# A nanobody against cingulin: a study in side-chain recognition

Target, cingulin from Streptococcus sanguinis (possibly one domain of it): MLDRKERQKLDDAHDLRLKQFFRAEVILDSRMEEFEQHSHGLMEKVMEAFRAVPDASASPYLYKLEENLHDYRKEYNGMIDDILEQRYHENRSYYQKLDEK

Starting binder, a nanobody (VHH): QVQLQESGGGLVQAGGSLRLSCAASGYISSISANGWYRQAPGKEREFVAAISRLGNTLYADSVKGRFTISRDNAKNTVYLQMNSLKPEDTAVYYCAAIIVGPYDITYWGQGTQVTVSS

The predicted pose of the binder on its target:
């Protein structure tokens, strides 16, 4: 049986883990937003630069920028999925420990 | 650059309910998370609830099961539904908008008084 002090340690650890998952999500979301804004800004600068050079095409460079943004978003989505999975397992583990009491 | 306006505070009897609102304006597209904090006289401001851009929530232990944070993105408004209110919930409630970047920036509303009588 968990005594009062053991129960408090379990609850404190659970609360800390939930806060860590929330913070990680918010930071990752912010980094994804920053990267999208940066990528779109570069695309605009590339298009503007090539407007002054009518014999050249911007398309290869825009394509590469779009590919980089796609790859970054894929990594972001994977990290978000990992956080959600870890949160699910943390909750399940916590309530299993409470049920053993 | 981000302006926040709370409303919905007031006087309520213990066991009652209130719904706080926080309307955001300005550069709101950069908000990473929204939250509610509260401060009783003579005490430090304490965390109550938060909601991420993806809709995930976090609550202080003292309010879990009684309070619900939510957001209406169409109205740019964050809500705090407070049920089963206790005299200990009496405080000025502040909404917050958190922008994560190279340095985190937090914008605060002016606060709204919630008073719970026994």
């Amino acid at each position: 049986m968990l005594d009062r002090k053991e129960r408090q340690k379990l609850d404190d650890a659970h609360d800390l883990r939930l806060k860590q998952f929330f913070r990680a999500e918010v930071i990752l979301d912010s980094r994804m937003e920053e990267f999208e804004q940066h990528s779109h800004g570069l695309m605009e600068k590339v298009m503007e630069a090539f407007r002054a050079v009518p014999d050249a095409s911007a398309s290869p460079y825009l394509y590469k920028l779009e590919e980089n943004l796609h790859d970054y978003r894929k990594e972001y989505n994977g990290m978000i999925d990992d956080i959600l999975e870890q949160r699910y397992h943390e909750n399940r583990s916590y309530y299993q420990k409470l049920d053993e009491k | 650059q981000v302006q926040l306006q709370e409303s919905g505070g007031g006087l309520v009897q213990a066991g009652g309910s209130l719904r706080l609102s926080c309307a955001a304006s300005g550069y709101i597209s950069s908000i990473s998370a929204n939250g509610w904090y509260r401060q009783a006289p003579g005490k430090e401001r304490e965390f109550v609830a938060a909601i991420s851009r993806l809709g995930n929530t976090l609550y202080a232990d003292s309010v879990k099961g009684r309070f619900t944070i939510s957001r209406d993105n169409a109205k740019n408004t964050v809500y705090l539904q407070m049920n089963s209110l206790k005299p200990e919930d009496t405080a000025v409630y502040y909404c917050a908008a958190i922008i994560v970047g190279p340095y985190d920036i937090t914008y605060w509303g002016q606060g709204t008084q919630v008073t719970v009588s026994s």

Residues are numbered sequentially along each chain as shown, not by an antibody numbering scheme. Every structure and every outcome described here is computed; none has been measured in an assay, and whether any of these designs truly binds is unknown.

The site lies on helices of the target. One stretch offers a greasy surface: Leu18, Phe22, Val26 and Ile27, with Ile80 nearby. Among and beside these residues stand acids, Asp15, Glu25, Asp29 and Glu33, and a few bases, Lys19, Arg23 and Arg87.

In the starting model, the binder's CDR2 does most of the work. Its Ala50, Ser52 and Leu58 lie against the target's Phe22, Ser52 and Asn56 hydrogen-bond to Glu25, and Arg53 forms salt bridges with Asp29 and Glu33. Ala33 in CDR1 also meets Phe22, and Val100 in CDR3 rests on Ile27 and Ser30. In the framework, Lys64 pairs with the target's Asp15, while Asp61 sits near that same acid, a like-charged neighbor.

Each trial below makes one swap in the reference, the best design so far.

1. The first swap is L54F, in CDR2. Leu54 lies against the target's Glu25 and Ile80. Versus the reference, the L54F variant is predicted to be an equally good binder, so the reference stays as it was. The modelled pose shifts, and Phe54 now rests on Asp29, Ser30 and Glu33. Arg53 loses its contacts with Asp29, including the salt bridge, and Ser52 loses its hydrogen bond to Glu25. These losses may offset what the larger aromatic ring gains.

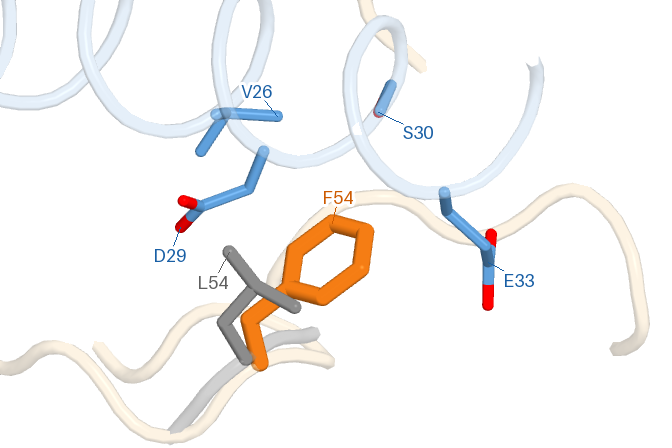
Close-up of L54F, with the old binder laid onto the new pose: old side chain gray, new one orange, and the target's Val26, Asp29, Ser30 and Glu33 blue. Each close-up shows one of several predicted models, with close polar atoms joined by dashes; the description keeps to bonds found in a majority of the models.

2. Next comes A50I, also in CDR2. Ala50 is a small residue set against the target's Phe22. Upon A50I, the complex is predicted to form less readily, and the swap is dropped. Ile50 still touches Phe22, so the contacts themselves do not explain the result. The added bulk may simply be hard to accommodate here.

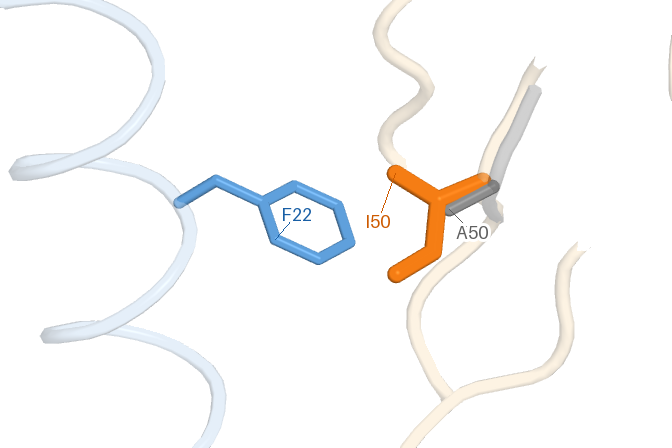
Close-up of A50I beside the target's Phe22.

3. The third swap is N56Y, toward the end of CDR2. Asn56 touches the target's Glu25 and Arg87 and hydrogen-bonds to both. Computed for N56Y is much weaker binding to the target, and Asn56 is kept. Tyr56 lies against Glu25, Leu84 and Arg87, but neither hydrogen bond remains in the model. Losing those polar links, with only packing in exchange, is a plausible cause.

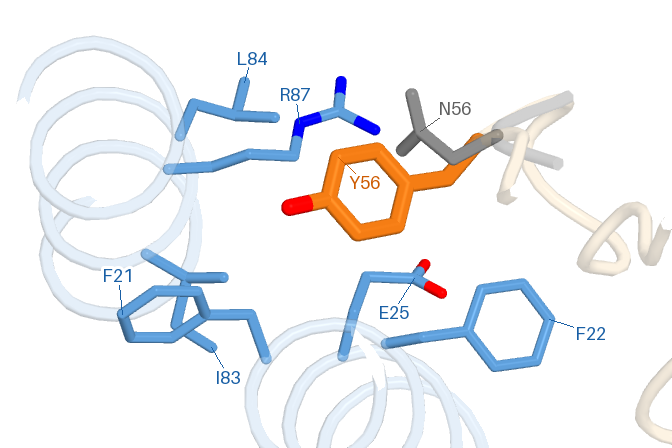
Close-up of N56Y, with the target's Phe21, Phe22, Glu25, Ile83, Leu84 and Arg87.

4. R53G removes a long, positively charged side chain from CDR2. Arg53 forms salt bridges with the target's Asp29 and Glu33. With R53G, the predicted hold of the binder on the target is about unchanged, and the reference stands. Gly53 has only a marginal contact with Asp29, and elsewhere Val100 loses its contacts with Ser30. Leu54 now touches Asp29, but the contacts do not make clear why such losses cost so little.

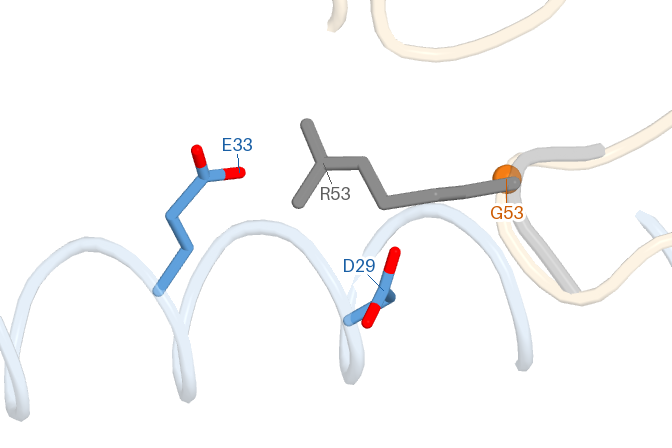
Close-up of R53G, with the target's Asp29 and Glu33.

5. S52G strips the side chain from a CDR2 serine that lies against the target's Phe22 and hydrogen-bonds to Glu25. By the computation, S52G appears to compromise binding badly, and Ser52 is retained. The variant has no reliably modelled placement on the target, so there are no new contacts to interpret. Loss of the small polar side chain may contribute.

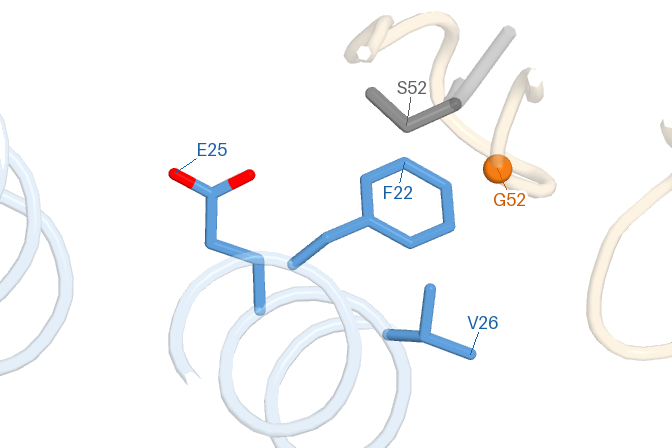
Close-up of S52G, with the target's Phe22, Glu25 and Val26.

6. S52W tries the opposite extreme at the same position, replacing the small serine, with its Phe22 and Glu25 contacts, by the largest aromatic residue. As far as predicted binding goes, S52W is strongly detrimental, and it is not carried forward. Again the model gives no trustworthy placement. Tryptophan may be too bulky for a spot that serine fills.

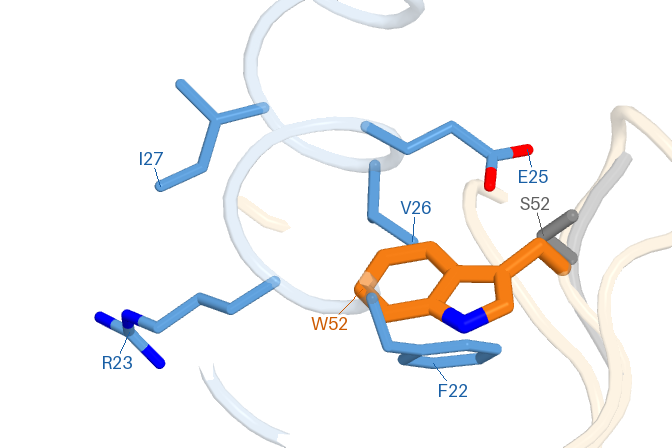
Close-up of S52W, with the variant laid onto the earlier design's pose, beside the target's Phe22, Arg23, Glu25, Val26 and Ile27.

7. N56R returns to position 56, where Asn56 hydrogen-bonds to the target's Glu25 and Arg87. Versus the reference, the N56R variant is predicted to be the stronger binder, and it becomes the new reference. The pose shifts: Arg56 forms salt bridges with Glu25 and Asp29, hydrogen-bonds to Tyr76 and lies against Ile80. Arg53 gives up Asp29 but keeps Glu33, and Phe47 in the framework now meets Lys19. A positive charge among acids is the likely benefit, though the shifted pose may share in it.

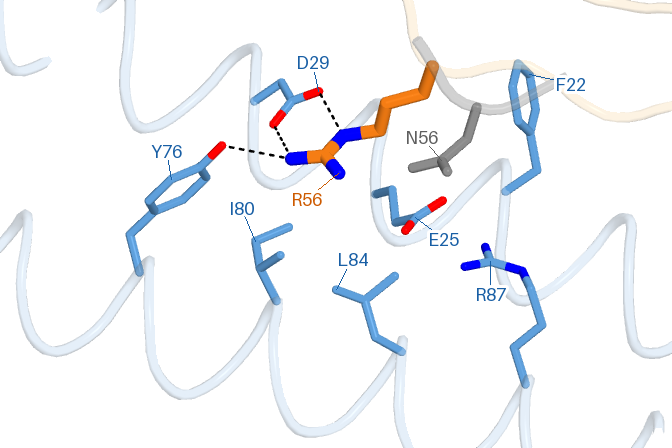
Close-up of N56R, with the target's Phe22, Glu25, Asp29, Tyr76, Ile80, Leu84 and Arg87.

8. S32D moves to CDR1, where Ser32 only grazes the target's Val26. Upon S32D, the complex is predicted to form about as readily, and the reference is unchanged. Asp32 makes fuller contact with Val26. An acid gains no charged partner there, which may be why the closer approach brings no advantage.

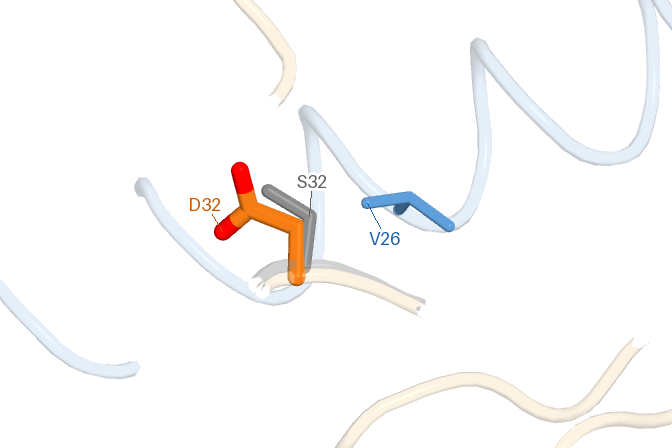
Close-up of S32D beside the target's Val26.

9. L58H alters the far end of CDR2, where Leu58 nestles against the target's Leu18, Lys19 and Phe22. Computed for L58H is far weaker binding to the target, and Leu58 stays. His58 retains only Phe22. Phe47 also loses Lys19, and Arg56 loses its salt bridge with Glu25, although Ser52 gains a hydrogen bond to Asp29. A more polar side chain probably suits this greasy contact poorly.

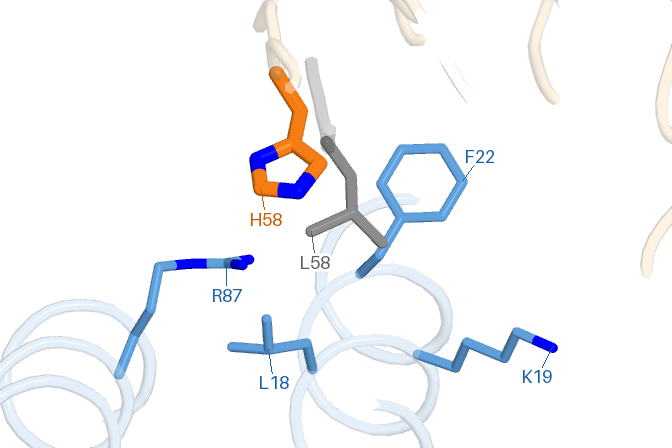
Close-up of L58H, with the target's Leu18, Lys19, Phe22 and Arg87.

10. R56V replaces the arginine now in the reference, which pairs with the target's Glu25 and Asp29 and hydrogen-bonds to Tyr76. With R56V, the predicted hold on the target loosens greatly, and Arg56 is kept. The pose shifts, and Val56 touches only Arg87. Arg53 recovers its salt bridge with Asp29, yet this does not make up the loss. Valine has no charge with which to answer the acids.

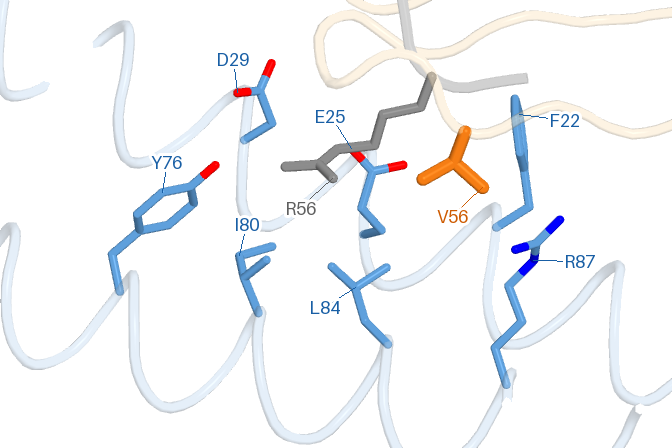
Close-up of R56V, with the target's Phe22, Glu25, Asp29, Tyr76, Ile80, Leu84 and Arg87.

11. D104E lengthens an acidic side chain in CDR3 that forms a salt bridge with the target's Arg23. By the computation, D104E appears to be neutral, and Asp104 remains in the reference. Glu104 makes the same salt bridge. Val100 and the backbone of Gly101 both lose their contacts with Arg23, but preserving the charge pair may be what matters more.

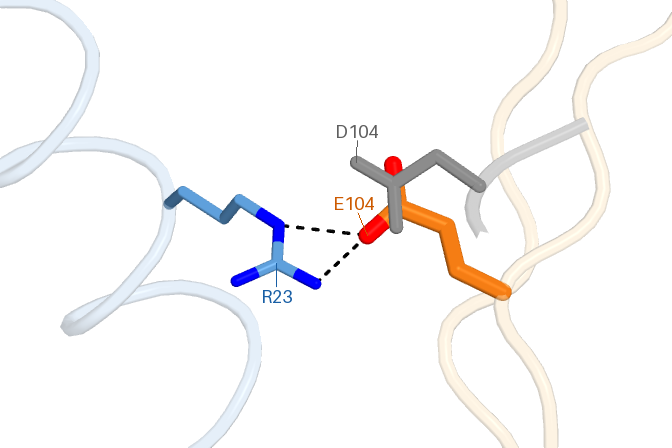
Close-up of D104E beside the target's Arg23.

12. V100L enlarges a CDR3 residue that lies against the target's Arg23, Val26 and Ile27. As far as predicted binding goes, V100L is about neutral, and Val100 is retained. Leu100 keeps Arg23 and Val26 but loses Ile27. The two side chains are similarly greasy, which fits the small effect.

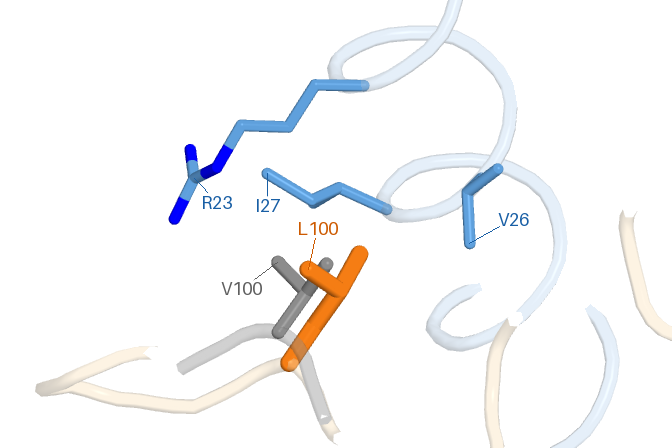
Close-up of V100L, with the target's Arg23, Val26 and Ile27.

13. A33F puts a large aromatic ring in CDR1 in place of Ala33, which touches the target's Phe22. Versus the reference, the A33F variant is predicted to be an equally good binder, and the reference stays. Phe33 meets both Phe22 and Val26. The extra greasy contact brings no predicted gain, perhaps because fitting the larger ring has its own cost.

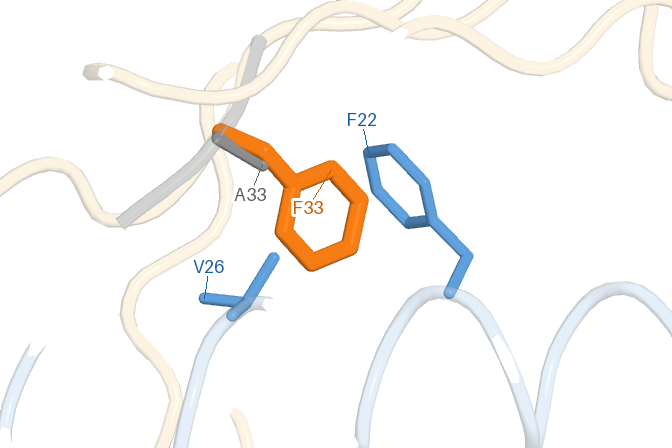
Close-up of A33F, with the target's Phe22 and Val26.

14. S52P revisits the CDR2 serine, which in the current reference lies against the target's Phe22 without the earlier hydrogen bond to Glu25. Upon S52P, the complex is predicted to form much less readily, and Ser52 is kept once more. The variant's placement is too uncertain to read contacts from. Proline's rigid ring may disturb the loop, but the model cannot confirm this.

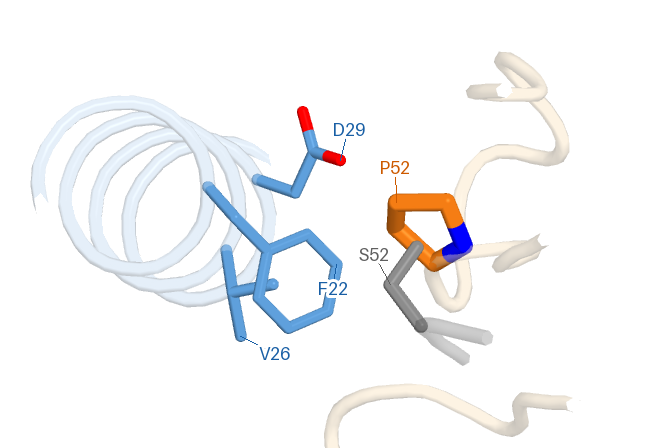
Close-up of S52P, with the target's Phe22, Val26 and Asp29.

15. S32F places an aromatic ring at the CDR1 position where Ser32 grazes the target's Val26. Computed for S32F is weaker binding to the target, and the swap is set aside. Phe32 touches Arg23, Val26 and Ile27, but Val100 loses Arg23 and Ile27, and Ser52 exchanges Phe22 for Val26. The newcomer seems to displace existing contacts more than it adds to them.

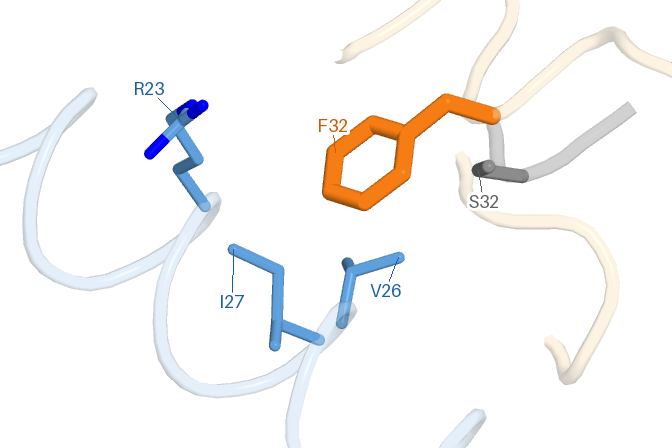
Close-up of S32F, with the target's Arg23, Val26 and Ile27.

16. S32I tests a smaller greasy residue in place of the same Ser32, with its slight contact to the target's Val26. With S32I, the predicted hold on the target loosens greatly, and Ser32 stays. Ile32 does rest on Val26, while Val100 loses Arg23. Since Asp32 also met Val26 without harm, that contact is not the explanation; a greasy side chain may be what this position tolerates poorly.

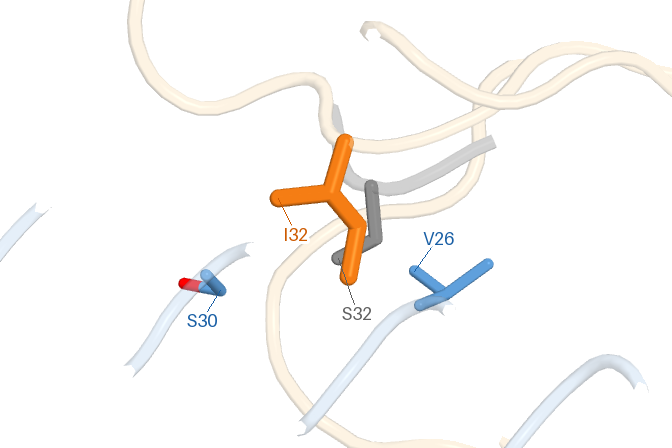
Close-up of S32I, with the target's Val26 and Ser30.

17. R53G is tried again, now alongside Arg56. In this reference, Arg53 forms a salt bridge with the target's Glu33 alone. By the computation, R53G appears to compromise binding, and Arg53 is retained. Gly53 has no lasting contact with the target. Loss of the charge pair is a reasonable cause, but the same swap was about neutral before Arg56 was present, so its effect depends on the surrounding design.

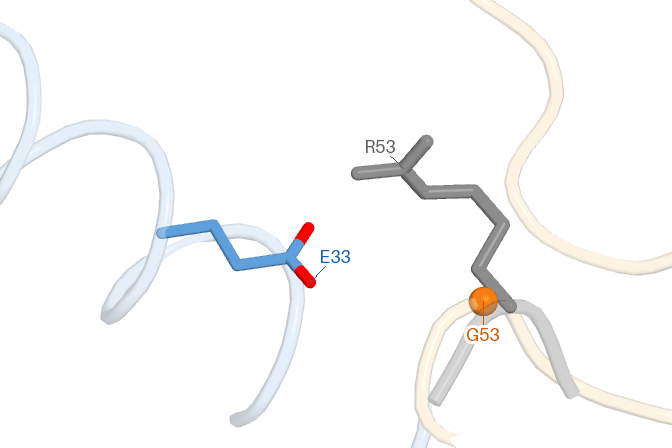
Close-up of R53G beside the target's Glu33.

18. L54F is likewise repeated beside Arg56. Leu54 now lies against the target's Asp29 and Glu33. As far as predicted binding goes, L54F is beneficial this time, and it joins N56R in the new reference. Phe54 keeps both contacts and adds Ser30. The larger ring may cover this surface better, and here, unlike in the first trial, no other contacts are seen to be lost.

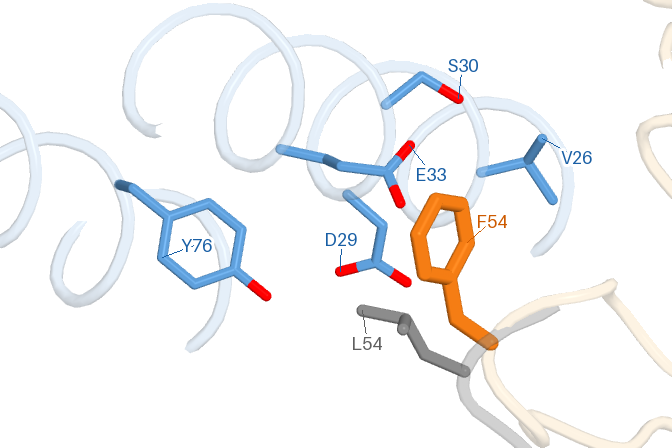
Close-up of L54F, with the target's Val26, Asp29, Ser30, Glu33 and Tyr76.

19. T57W replaces a CDR2 threonine that only brushes the target's Phe22. Versus the reference, the T57W variant is predicted to be an equally good binder, and Thr57 stays. Trp57 also does no more than brush Phe22, so its large ring finds little new surface to use.

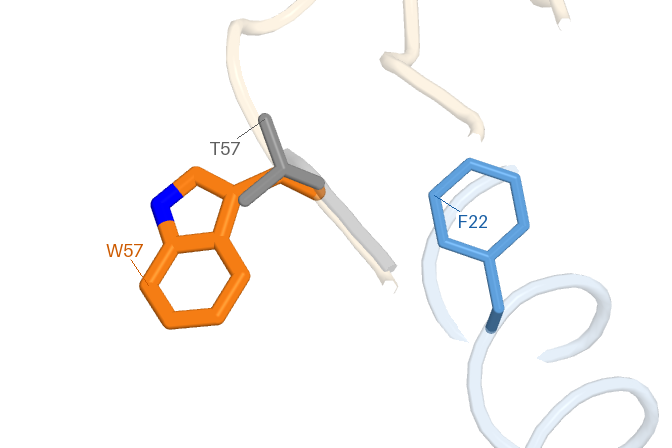
Close-up of T57W beside the target's Phe22.

The overall best is therefore the starting nanobody carrying N56R and L54F, predicted to bind far better than the start.

Final binder: QVQLQESGGGLVQAGGSLRLSCAASGYISSISANGWYRQAPGKEREFVAAISRFGRTLYADSVKGRFTISRDNAKNTVYLQMNSLKPEDTAVYYCAAIIVGPYDITYWGQGTQVTVSS

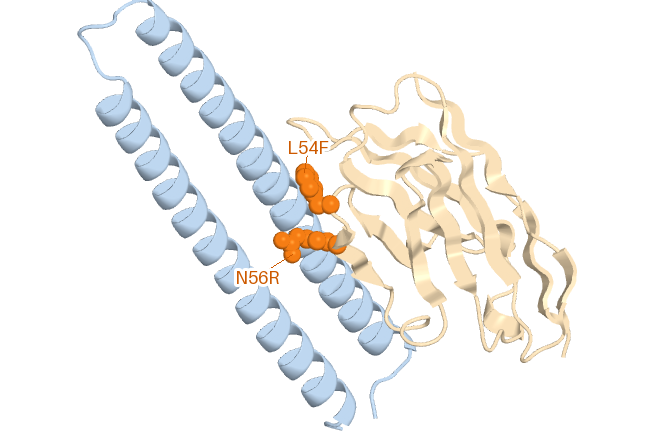
The whole final complex, with the target pale blue, the binder pale orange, and the side chains that differ from the start shown as orange spheres.

## What this target wants from a binder

The predictions favor a CDR2 that answers two kinds of surface at once. Position 56 calls for a long, positively charged side chain: arginine reaches the target's Glu25 and Asp29, whereas asparagine does less well, and tyrosine and valine each fall far behind the reference they were tried in. Arg53 adds a salt bridge with Glu33, but its value shows only once Arg56 is present. The same holds for phenylalanine at position 54, which lies over Asp29, Ser30 and Glu33.

Around the target's Phe22, the need is for closely fitted, mostly uncharged residues. Leucine suits position 58, where histidine fares far worse. Alanine is preferred to isoleucine at position 50. Serine at position 52 should be left alone, since glycine, tryptophan and proline all do great predicted harm, for reasons the models do not settle.

CDR1 and CDR3 are more forgiving in places. Position 33 accepts alanine or phenylalanine, position 100 valine or leucine, and position 104 either acid facing the target's Arg23. At position 32, serine or aspartate is favored over phenylalanine or isoleucine.

What to avoid, then, is giving up positive charge opposite the acids, putting a polar residue in place of Leu58, and adding bulk merely to gain contact. A swap that does little in one design also deserves a second look after a neighbor changes, as positions 53 and 54 both show.